# Reading the interface of a minibinder against a DUF2780 protein

The target is the DUF2780 domain-containing protein of Pirellulimonas nuda, possibly just one domain of it: MSLVDDLVQQLGVSADQAEGGTGLMMKLAKEKLSSGDFSQISELIPGLDGMLGKAPDLEAPSSEAGEQGGMLKALGGITKQLGLGDIGEKLGDLAKVAKGFESLGLDTAMISKFATAILAYLKSQGGEQVAAILKNVLK

The starting design is an 81-residue minibinder: VSSSKRKRLRRLLNFLSKIIKLYLSYQSILDDDLDESDVDWEELEELEEEAEEAAEEADEEAFLEAFEKMLQFIVKIIKKR

Modelled complex:
């Protein structure tokens, strides 16, 4: 059974939402992982490259001009000014993912459910160490 | 006259409060060492009220102080052992 099938069945989302949401979360993970670590994940998730293409843009550069992009920039600036850059980065990443989920028609509460289902899928494919790598990046 | 600044601070607060709450809920699910019952939601609410009062006054300095407390609240929870 594929990851997309698991997401559709367990979470009641459409196949397009499952692919887009997975792609969005894996795009963020790819930005933070070495190519070797990301390759280990992609070996266990057939079609991941296609799902990356279905992800909404994270909008990091182009969204800075919009109201939400301005708020993300303000968040980053304020947290850096306060010496809290690590937590500011994590909040900013989550805000981008939340915006992407909303654009897919998904409740932002689904973000944690997607993360949990992807990690469980990796474990079910014998990739417990690969799941730990991904969990560490998504935390 | 300060209506524009008051609106911007309120919008920023709404955005920050939403993301902070989402983050804490997300961490309670992904981080095995964190349980949602360990989050003092009343303390967060008090900090949000402090930020809201600062936003209503268009007082950016007080707003930044309240926001810093909210961020330190998160750090305390995430790093609590």
């Amino acid at each position: 059974m594929s990851l997309v099938d698991d997401l559709v069945q367990q979470l009641g989302v459409s196949a397009d939402q499952a692919e887009g949401g997975t792609g969005l979360m894996m795009k963020l993970a790819k930005e933070k992982l070495s190519s070797g670590d990301f390759s280990q994940i992609s070996e266990l998730i057939p079609g991941l490259d296609g799902m990356l293409g279905k992800a909404p843009d994270l909008e990091a550069p182009s969204s800075e001009a919009g109201e939400q992009g301005g708020m993300l920039k303000a968040l980053g600036g304020i947290t850096k000014q306060l010496g809290l850059g690590d937590i500011g980065e994590k909040l900013g990443d989550l805000a981008k993912v939340a915006k992407g989920f909303e654009s897919l028609g998904l409740d932002t509460a689904m973000i944690s459910k997607f993360a949990t289902a992807i990690l469980a899928y990796l474990k079910s494919q014998g990739g417990e160490q690969v799941a730990a790598i991904l969990k560490n990046v998504l935390k | 006259v300060s209506s524009s600044k008051r609106k911007r601070l309120r919008r920023l607060l709404n955005f920050l409060s939403k993301i902070i709450k989402l983050y804490l809920s997300y961490q309670s699910i992904l981080d095995d060492d964190l349980d949602e019952s360990d989050v003092d939601w009343e303390e967060l609410e008090e900090l949000e009220e402090e930020a809201e009062e600062a936003a209503e006054e268009a007082d950016e300095e007080a707003f930044l102080e309240a926001f810093e407390k909210m961020l330190q609240f998160i750090v305390k929870i995430i790093k609590k052992r």

The site is mostly helical and hydrophobic. The binder's first helix runs from the target's M71, past L91 and L94, to A115 and L138, while its third helix meets the target's I78, L82, L84 and I87. The target's charged E67, E102 and K135 form salt bridges with the binder.

All structures and binding changes here are computed predictions, not observations. Every mutation is in the binder, and each mutant is built from and compared with the running best, initially the starting design.

## K18R + L64T

Binder K18 forms a salt bridge with target E102, and binder L64 rests against target I78. Is there a binding penalty for K18R + L64T?

None is predicted, and no bonus either. Neither new residue keeps a steady contact, which suggests that both original interactions are dispensable.

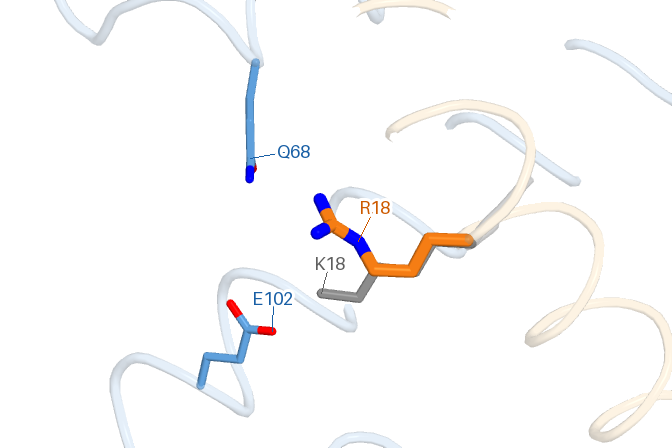
K18R near target Q68 and E102, with the old side chain gray, the new one orange and the target's residues blue. Dashes in these pictures mark polar contacts in a single prediction; a bond that most other predictions lack is treated as absent in the text.

## K18R + I19L + Y26L

Binder K18 pairs with target E102, and binder I19 touches target L91 and A95. Binder Y26 lies against target I111, S112 and L138 and hydrogen-bonds to the L138 backbone. Should we worry that K18R + I19L + Y26L might wreck binding?

No, predicted binding seems unaffected. Here R18 keeps the salt bridge and hydrogen-bonds to target T108, and L19 adds target L94. L26 only grazes the target, so gains and losses may cancel.

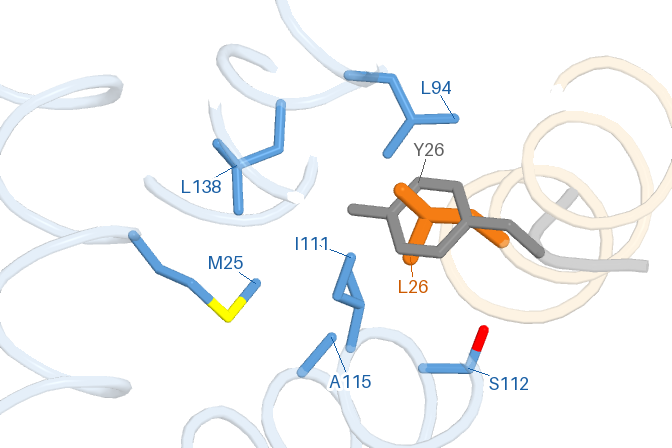
Y26L among target L94, I111, S112, A115 and L138.

## Y26I + F67M

Binder Y26 meets target I111, S112 and L138, and binder F67 covers target L75 and I78. Is Y26I + F67M predicted to improve on the running best?

No, it is a step backward. I26 touches target L94, I111 and S112 but cannot make the hydrogen bond, and M67 finds no stable partner. Since the previous mutant tolerates losing Y26, the missing F67 ring is the likelier cause.

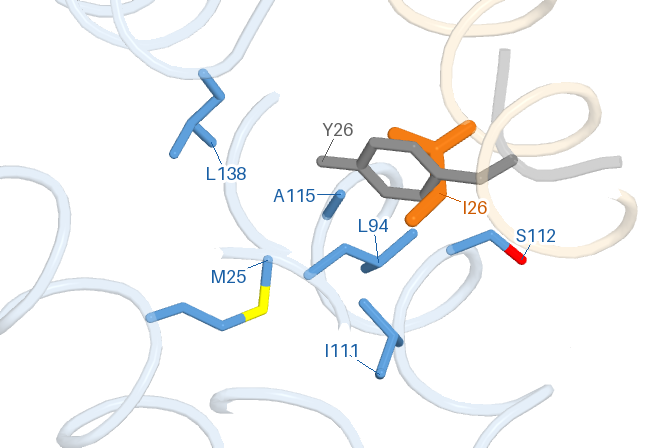
Y26I among target L94, I111, S112, A115 and L138.

## R11H + I74M

Binder R11 forms a salt bridge with target E67, and binder I74 touches target I87. Should R11H + I74M be considered a downgrade?

Yes, it is a predicted downgrade. H11 hydrogen-bonds to target E67, and M74 shifts from target I87 to L91. Flexible methionine may fit less snugly than isoleucine, but the two effects cannot be separated.

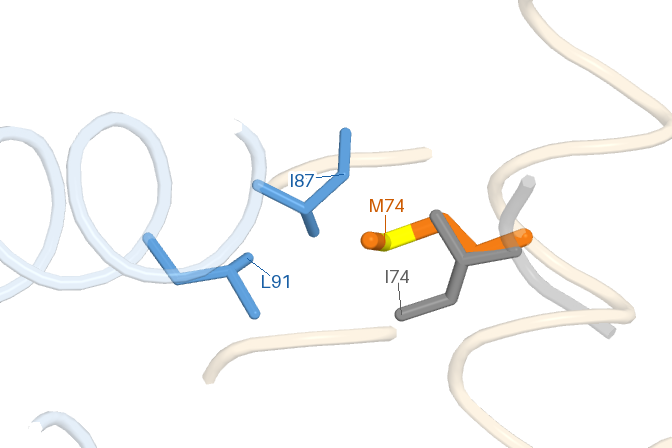
I74M beside target I87 and L91.

## Y23K + Y26W

Binder Y23 spans target I87, K90, L91 and L94, and binder Y26 sits by target I111, S112 and L138. Does Y23K + Y26W carry a binding penalty?

Yes, a penalty is predicted. K23 retains only target L91 and L94. W26 keeps the hydrogen bond and reaches target M25, L94 and A115, while binder L22 loses target T108 and binder I74 loses target I87. The larger ring may displace its neighbors, or lysine may be unwelcome near target K90.

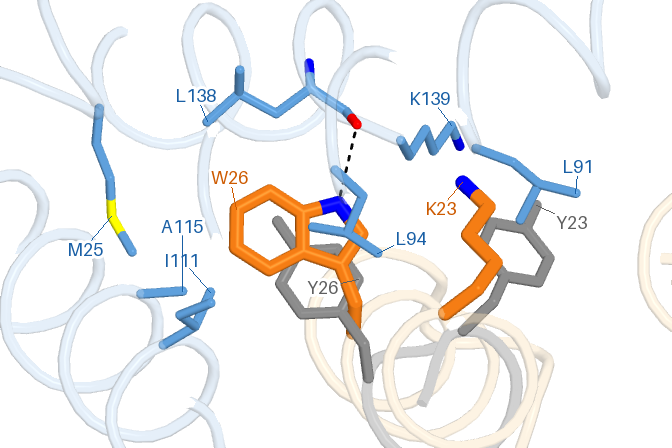
Y26W and Y23K with target M25, L91, L94, I111, A115 and L138.

## L12F + Q27N + L30F

Binder L12 touches target M71, and binder Q27 brushes target K139. Binder L30 rests on target A115, its backbone hydrogen-bonded to target K135. Is there reason to fear for binding with L12F + Q27N + L30F?

Yes, binding is predicted to worsen. F12 adds target A74 and I78, N27 still brushes K139, and F30 spreads over target A115, L119, K135 and K139 without the hydrogen bond. The wider contact does not explain the decline, though the rings may be too bulky.

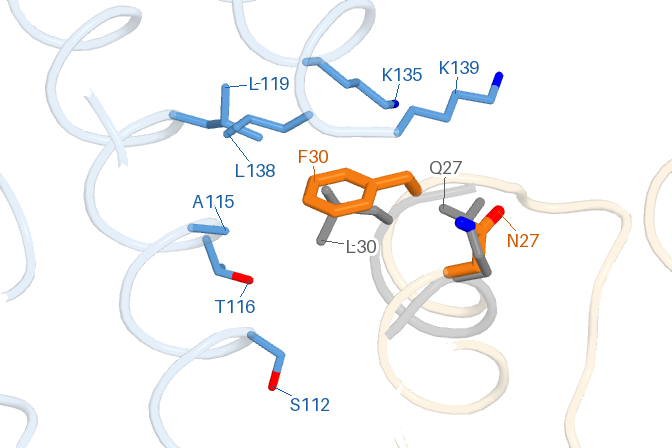
L30F and Q27N near target A115, L119, K135 and K139.

## F15Y + D32N + E68R

Binder F15 contacts target M71, L72 and A95. Binder D32 forms a salt bridge with target K135, and binder E68 leans on target L82. Would F15Y + D32N + E68R be an improvement on the running best?

No, the two are predicted to be roughly equal. Y15 keeps target M71 and L72, N32 loses the salt bridge, and R68 still meets L82. Position 68 probably touches through its carbon chain, which would explain why a charge reversal is tolerated.

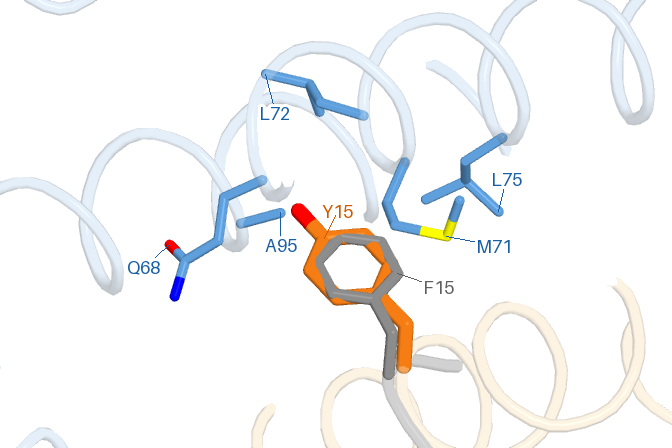
F15Y beside target M71, L72, L75 and A95.

## Y26L + E68K + I74L

Binder Y26 contacts target I111, S112 and L138, binder E68 meets target L82, and binder I74 meets target I87. Does Y26L + E68K + I74L count as a downgrade?

No, it is essentially a lateral move in predicted binding. L26 makes only a backbone hydrogen bond to target S112, K68 stays on L82, and L74 touches target I87 and L91. Leucine appears an adequate substitute at both 26 and 74.

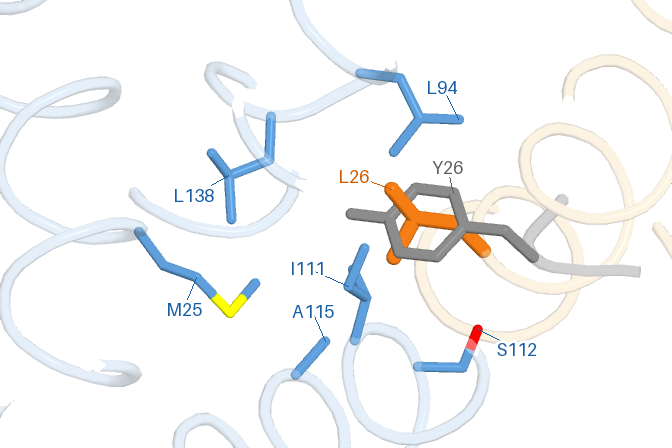
Y26L near target I111, S112, A115 and L138.

## L22F + L71A + I74L

Binder L22 lies against target L94 and T108, binder L71 against target T79 and L84, and binder I74 against target I87. Any binding penalty from L22F + L71A + I74L?

Yes, a large one is predicted. F22 trades target T108 for I111, A71 scarcely reaches the target, and L74 only grazes target L91. I74L is tolerated in the previous mutant, so a gap at 71 or crowding at 22 is the more plausible cause.

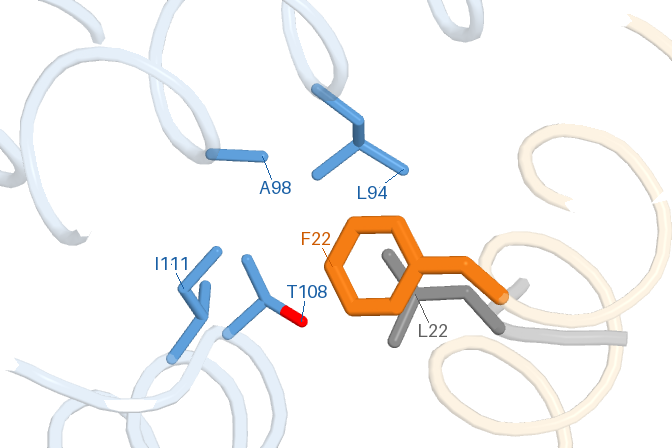
L22F among target L94, A98, T108 and I111.

## L12I + F67H

Binder L12 touches target M71, and binder F67 covers target L75 and I78. Should we be concerned about binding with L12I + F67H?

Yes, it is expected to weaken. I12 keeps target M71, but H67 makes no lasting contact. Histidine's smaller, polar ring probably suits this greasy patch poorly, although L12I may contribute.

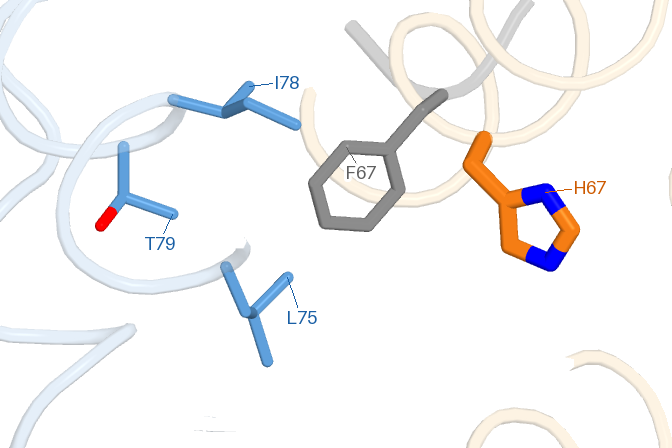
F67H near target L75, I78 and T79.

## I19W + Y23H + L64I

Binder I19 meets target L91 and A95, binder Y23 spans target I87, K90, L91 and L94, and binder L64 touches target I78. Is I19W + Y23H + L64I predicted to beat the running best?

No, it is a long step backward, and its position on the target is too uncertain to read contacts from. Tryptophan may be too large for the space at 19, but that is a guess.

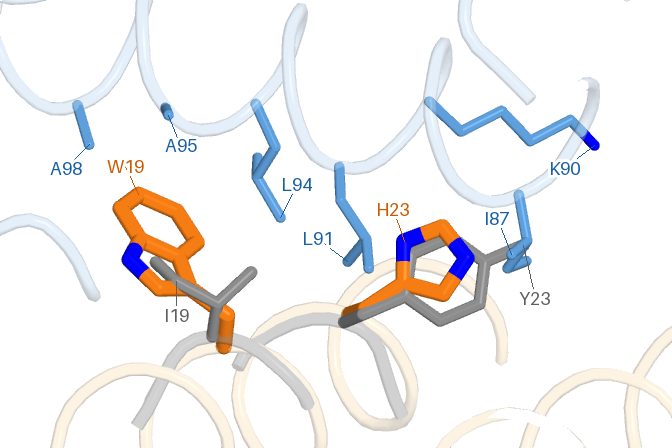
I19W and Y23H with target I87, K90, L91, L94, A95 and A98.

## R11Q + I29A

Binder R11 forms a salt bridge with target E67, and binder I29 touches target S112. Should R11Q + I29A be regarded as a downgrade?

No, it is a predicted upgrade and becomes the running best. Q11 and A29 only skim the target, but binder F15 gains target L75, binder I19 gains target L94, and binder D31 reaches target K139. Smaller side chains at these spots may let the first helix settle more closely. Neither mutation can be credited alone.

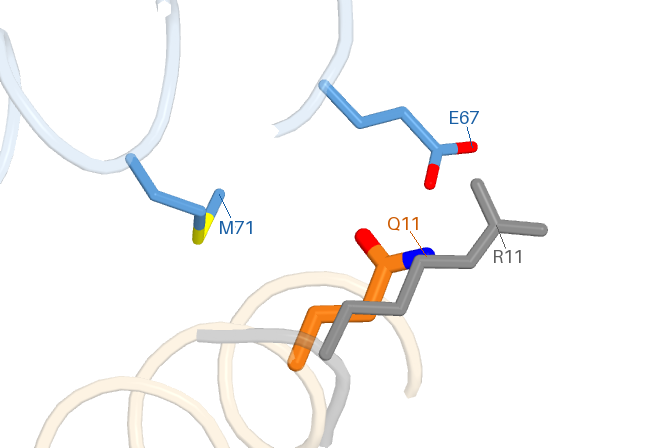
R11Q beside target E67 and M71.

## Y26P + Q72R + I77V

Binder Y26 contacts target I111, S112 and L138, binder Q72 touches target L84, and binder I77 has no regular target partner. Does binding pay a price for Y26P + Q72R + I77V?

Yes, a heavy one is predicted, and the binder can no longer be placed reliably. Proline lacks the backbone NH that a helix needs, so distortion of the first helix is a likely cause.

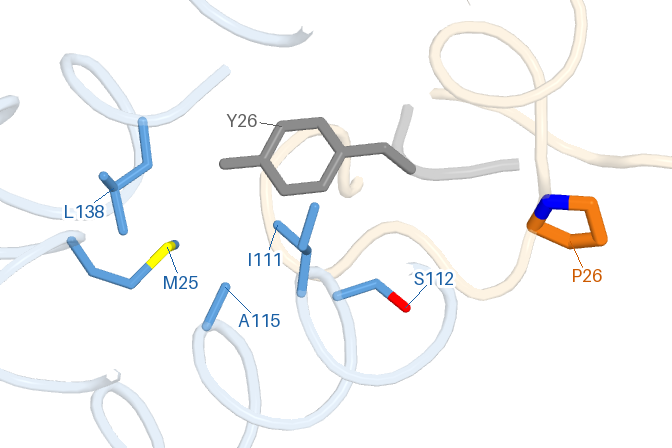
Y26P, laid onto the running best's pose, near target M25, I111, S112, A115 and L138.

## L30D + D31E + I74L

Binder L30 now touches target A115, L138 and K139, with its backbone bonded to target K135. Binder D31 meets target K139, and binder I74 meets target I87 and L91. Should we worry about L30D + D31E + I74L?

Yes, binding is predicted to worsen sharply. D30 forms a salt bridge with target K135 but gives up the nonpolar contacts, E31 loses K139, and L74 keeps the same partners. The new charge pair probably cannot repay the loss of leucine's packing.

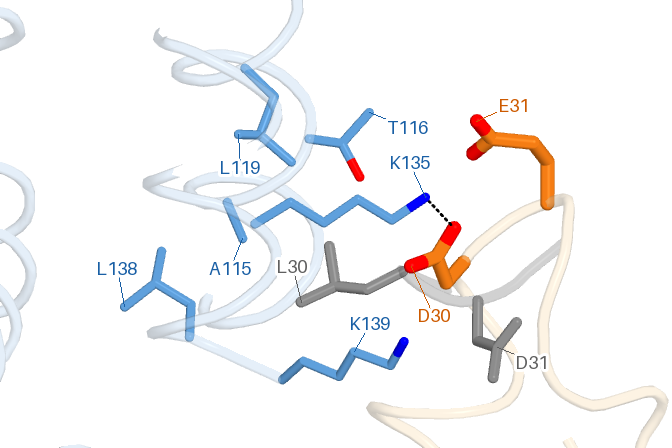
L30D and D31E near target A115, K135, L138 and K139.

## Q27R + I74R

Binder Q27 rests against target K139, and binder I74 against target I87 and L91. Does the prediction favor Q27R + I74R over the running best?

No, it is a major step backward. R27 puts a positive charge close to target K139, and R74 keeps I87 but loses L91. Repulsion at 27, a charge on a hydrophobic surface at 74, or both could be responsible.

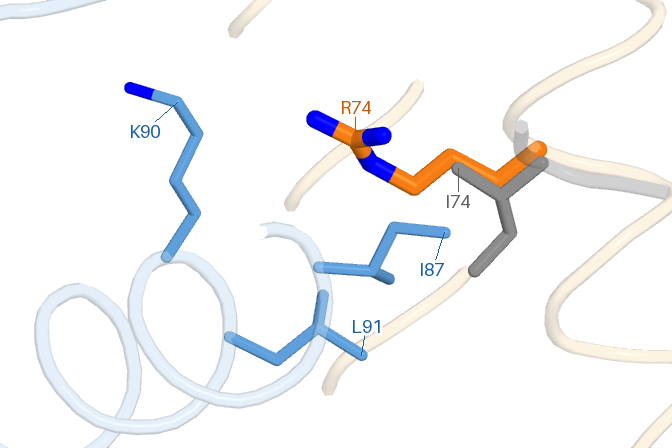
I74R near target I87, K90 and L91.

## I19L + Y23D + Q72R

Binder I19 contacts target L91, L94 and A95, binder Y23 spans target I87, K90, L91 and L94, and binder Q72 touches target L84. Is I19L + Y23D + Q72R a downgrade?

No, it is a predicted upgrade and takes over as the running best. L19 keeps target L91 and A95, D23 keeps target L91 and L94, and R72 stays on L84. These reduced contacts do not explain the gain. Aspartate might suit the neighborhood of target K90 better than lysine does, but no salt bridge appears and no mutant isolates Y23D.

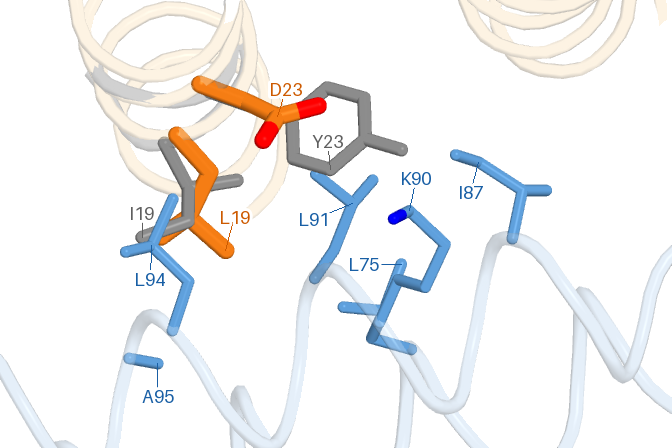
Y23D and I19L with target I87, K90, L91, L94 and A95.

## L64T + F67M + E68K

Binder L64 touches target I78, binder F67 covers target L75 and I78, and binder E68 leans on target L82. Is there a binding penalty for L64T + F67M + E68K?

Yes, one is predicted. T64 loses its contact, M67 just brushes target I78, and K68 stays on L82, while binder R72 loses target L84. L64T and E68K each appear in earlier neutral mutants, so suspicion again falls on losing F67.

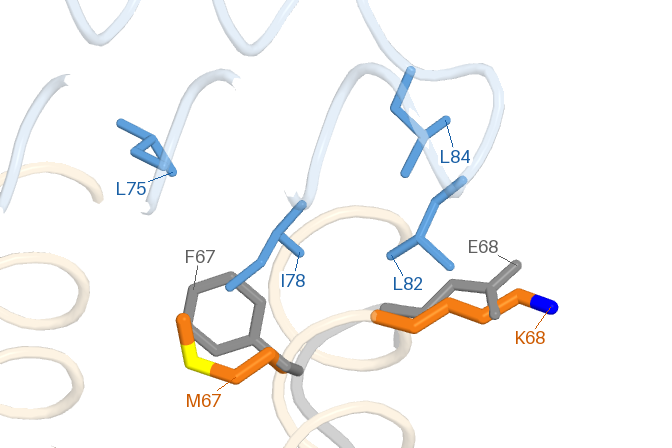
F67M and E68K near target L75, I78, L82 and L84.

## The design carried forward

The overall best carries R11Q + I19L + Y23D + I29A + Q72R. It has a confidently modelled interface and is predicted to bind far better than the starting design.

Its sequence is: VSSSKRKRLRQLLNFLSKLIKLDLSYQSALDDDLDESDVDWEELEELEEEAEEAAEEADEEAFLEAFEKMLRFIVKIIKKR

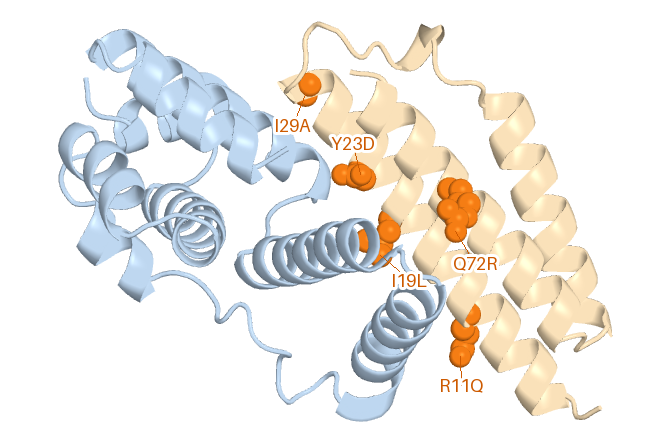
The final complex, with the target pale blue, the binder pale orange and the side chains that differ from the start as orange spheres.

## What this target wants from a binder

The predictions favor well-fitted hydrophobic side chains on two helices, though every position is tested only in combination. On the binder's first helix, L12 and F15 cover the area around target M71, L19 and L22 meet target L91 and L94, and Y26 and L30 reach target L138. Position 15 tolerates tyrosine, 19 takes leucine or isoleucine, and 26 takes tyrosine or leucine.

On the binder's third helix, the most consistent preference is for phenylalanine at 67, against target L75 and I78. The predictions also favor leucine at 71, against target T79 and L84, and isoleucine or leucine at 74, against target I87.

The starting salt bridges from binder positions 11, 18 and 32 appear dispensable, and 68 accepts either charge. The improved designs have glutamine at 11 and alanine at 29, and the best adds aspartate at 23 and arginine at 72.

The predictions argue against proline within the first helix, larger aromatic rings at binder positions 12, 19, 22, 26 and 30, and shrinking 71 to alanine. They also disfavor charge at 30 or 74, and positive residues at 23 or 27, near target K90 and K139.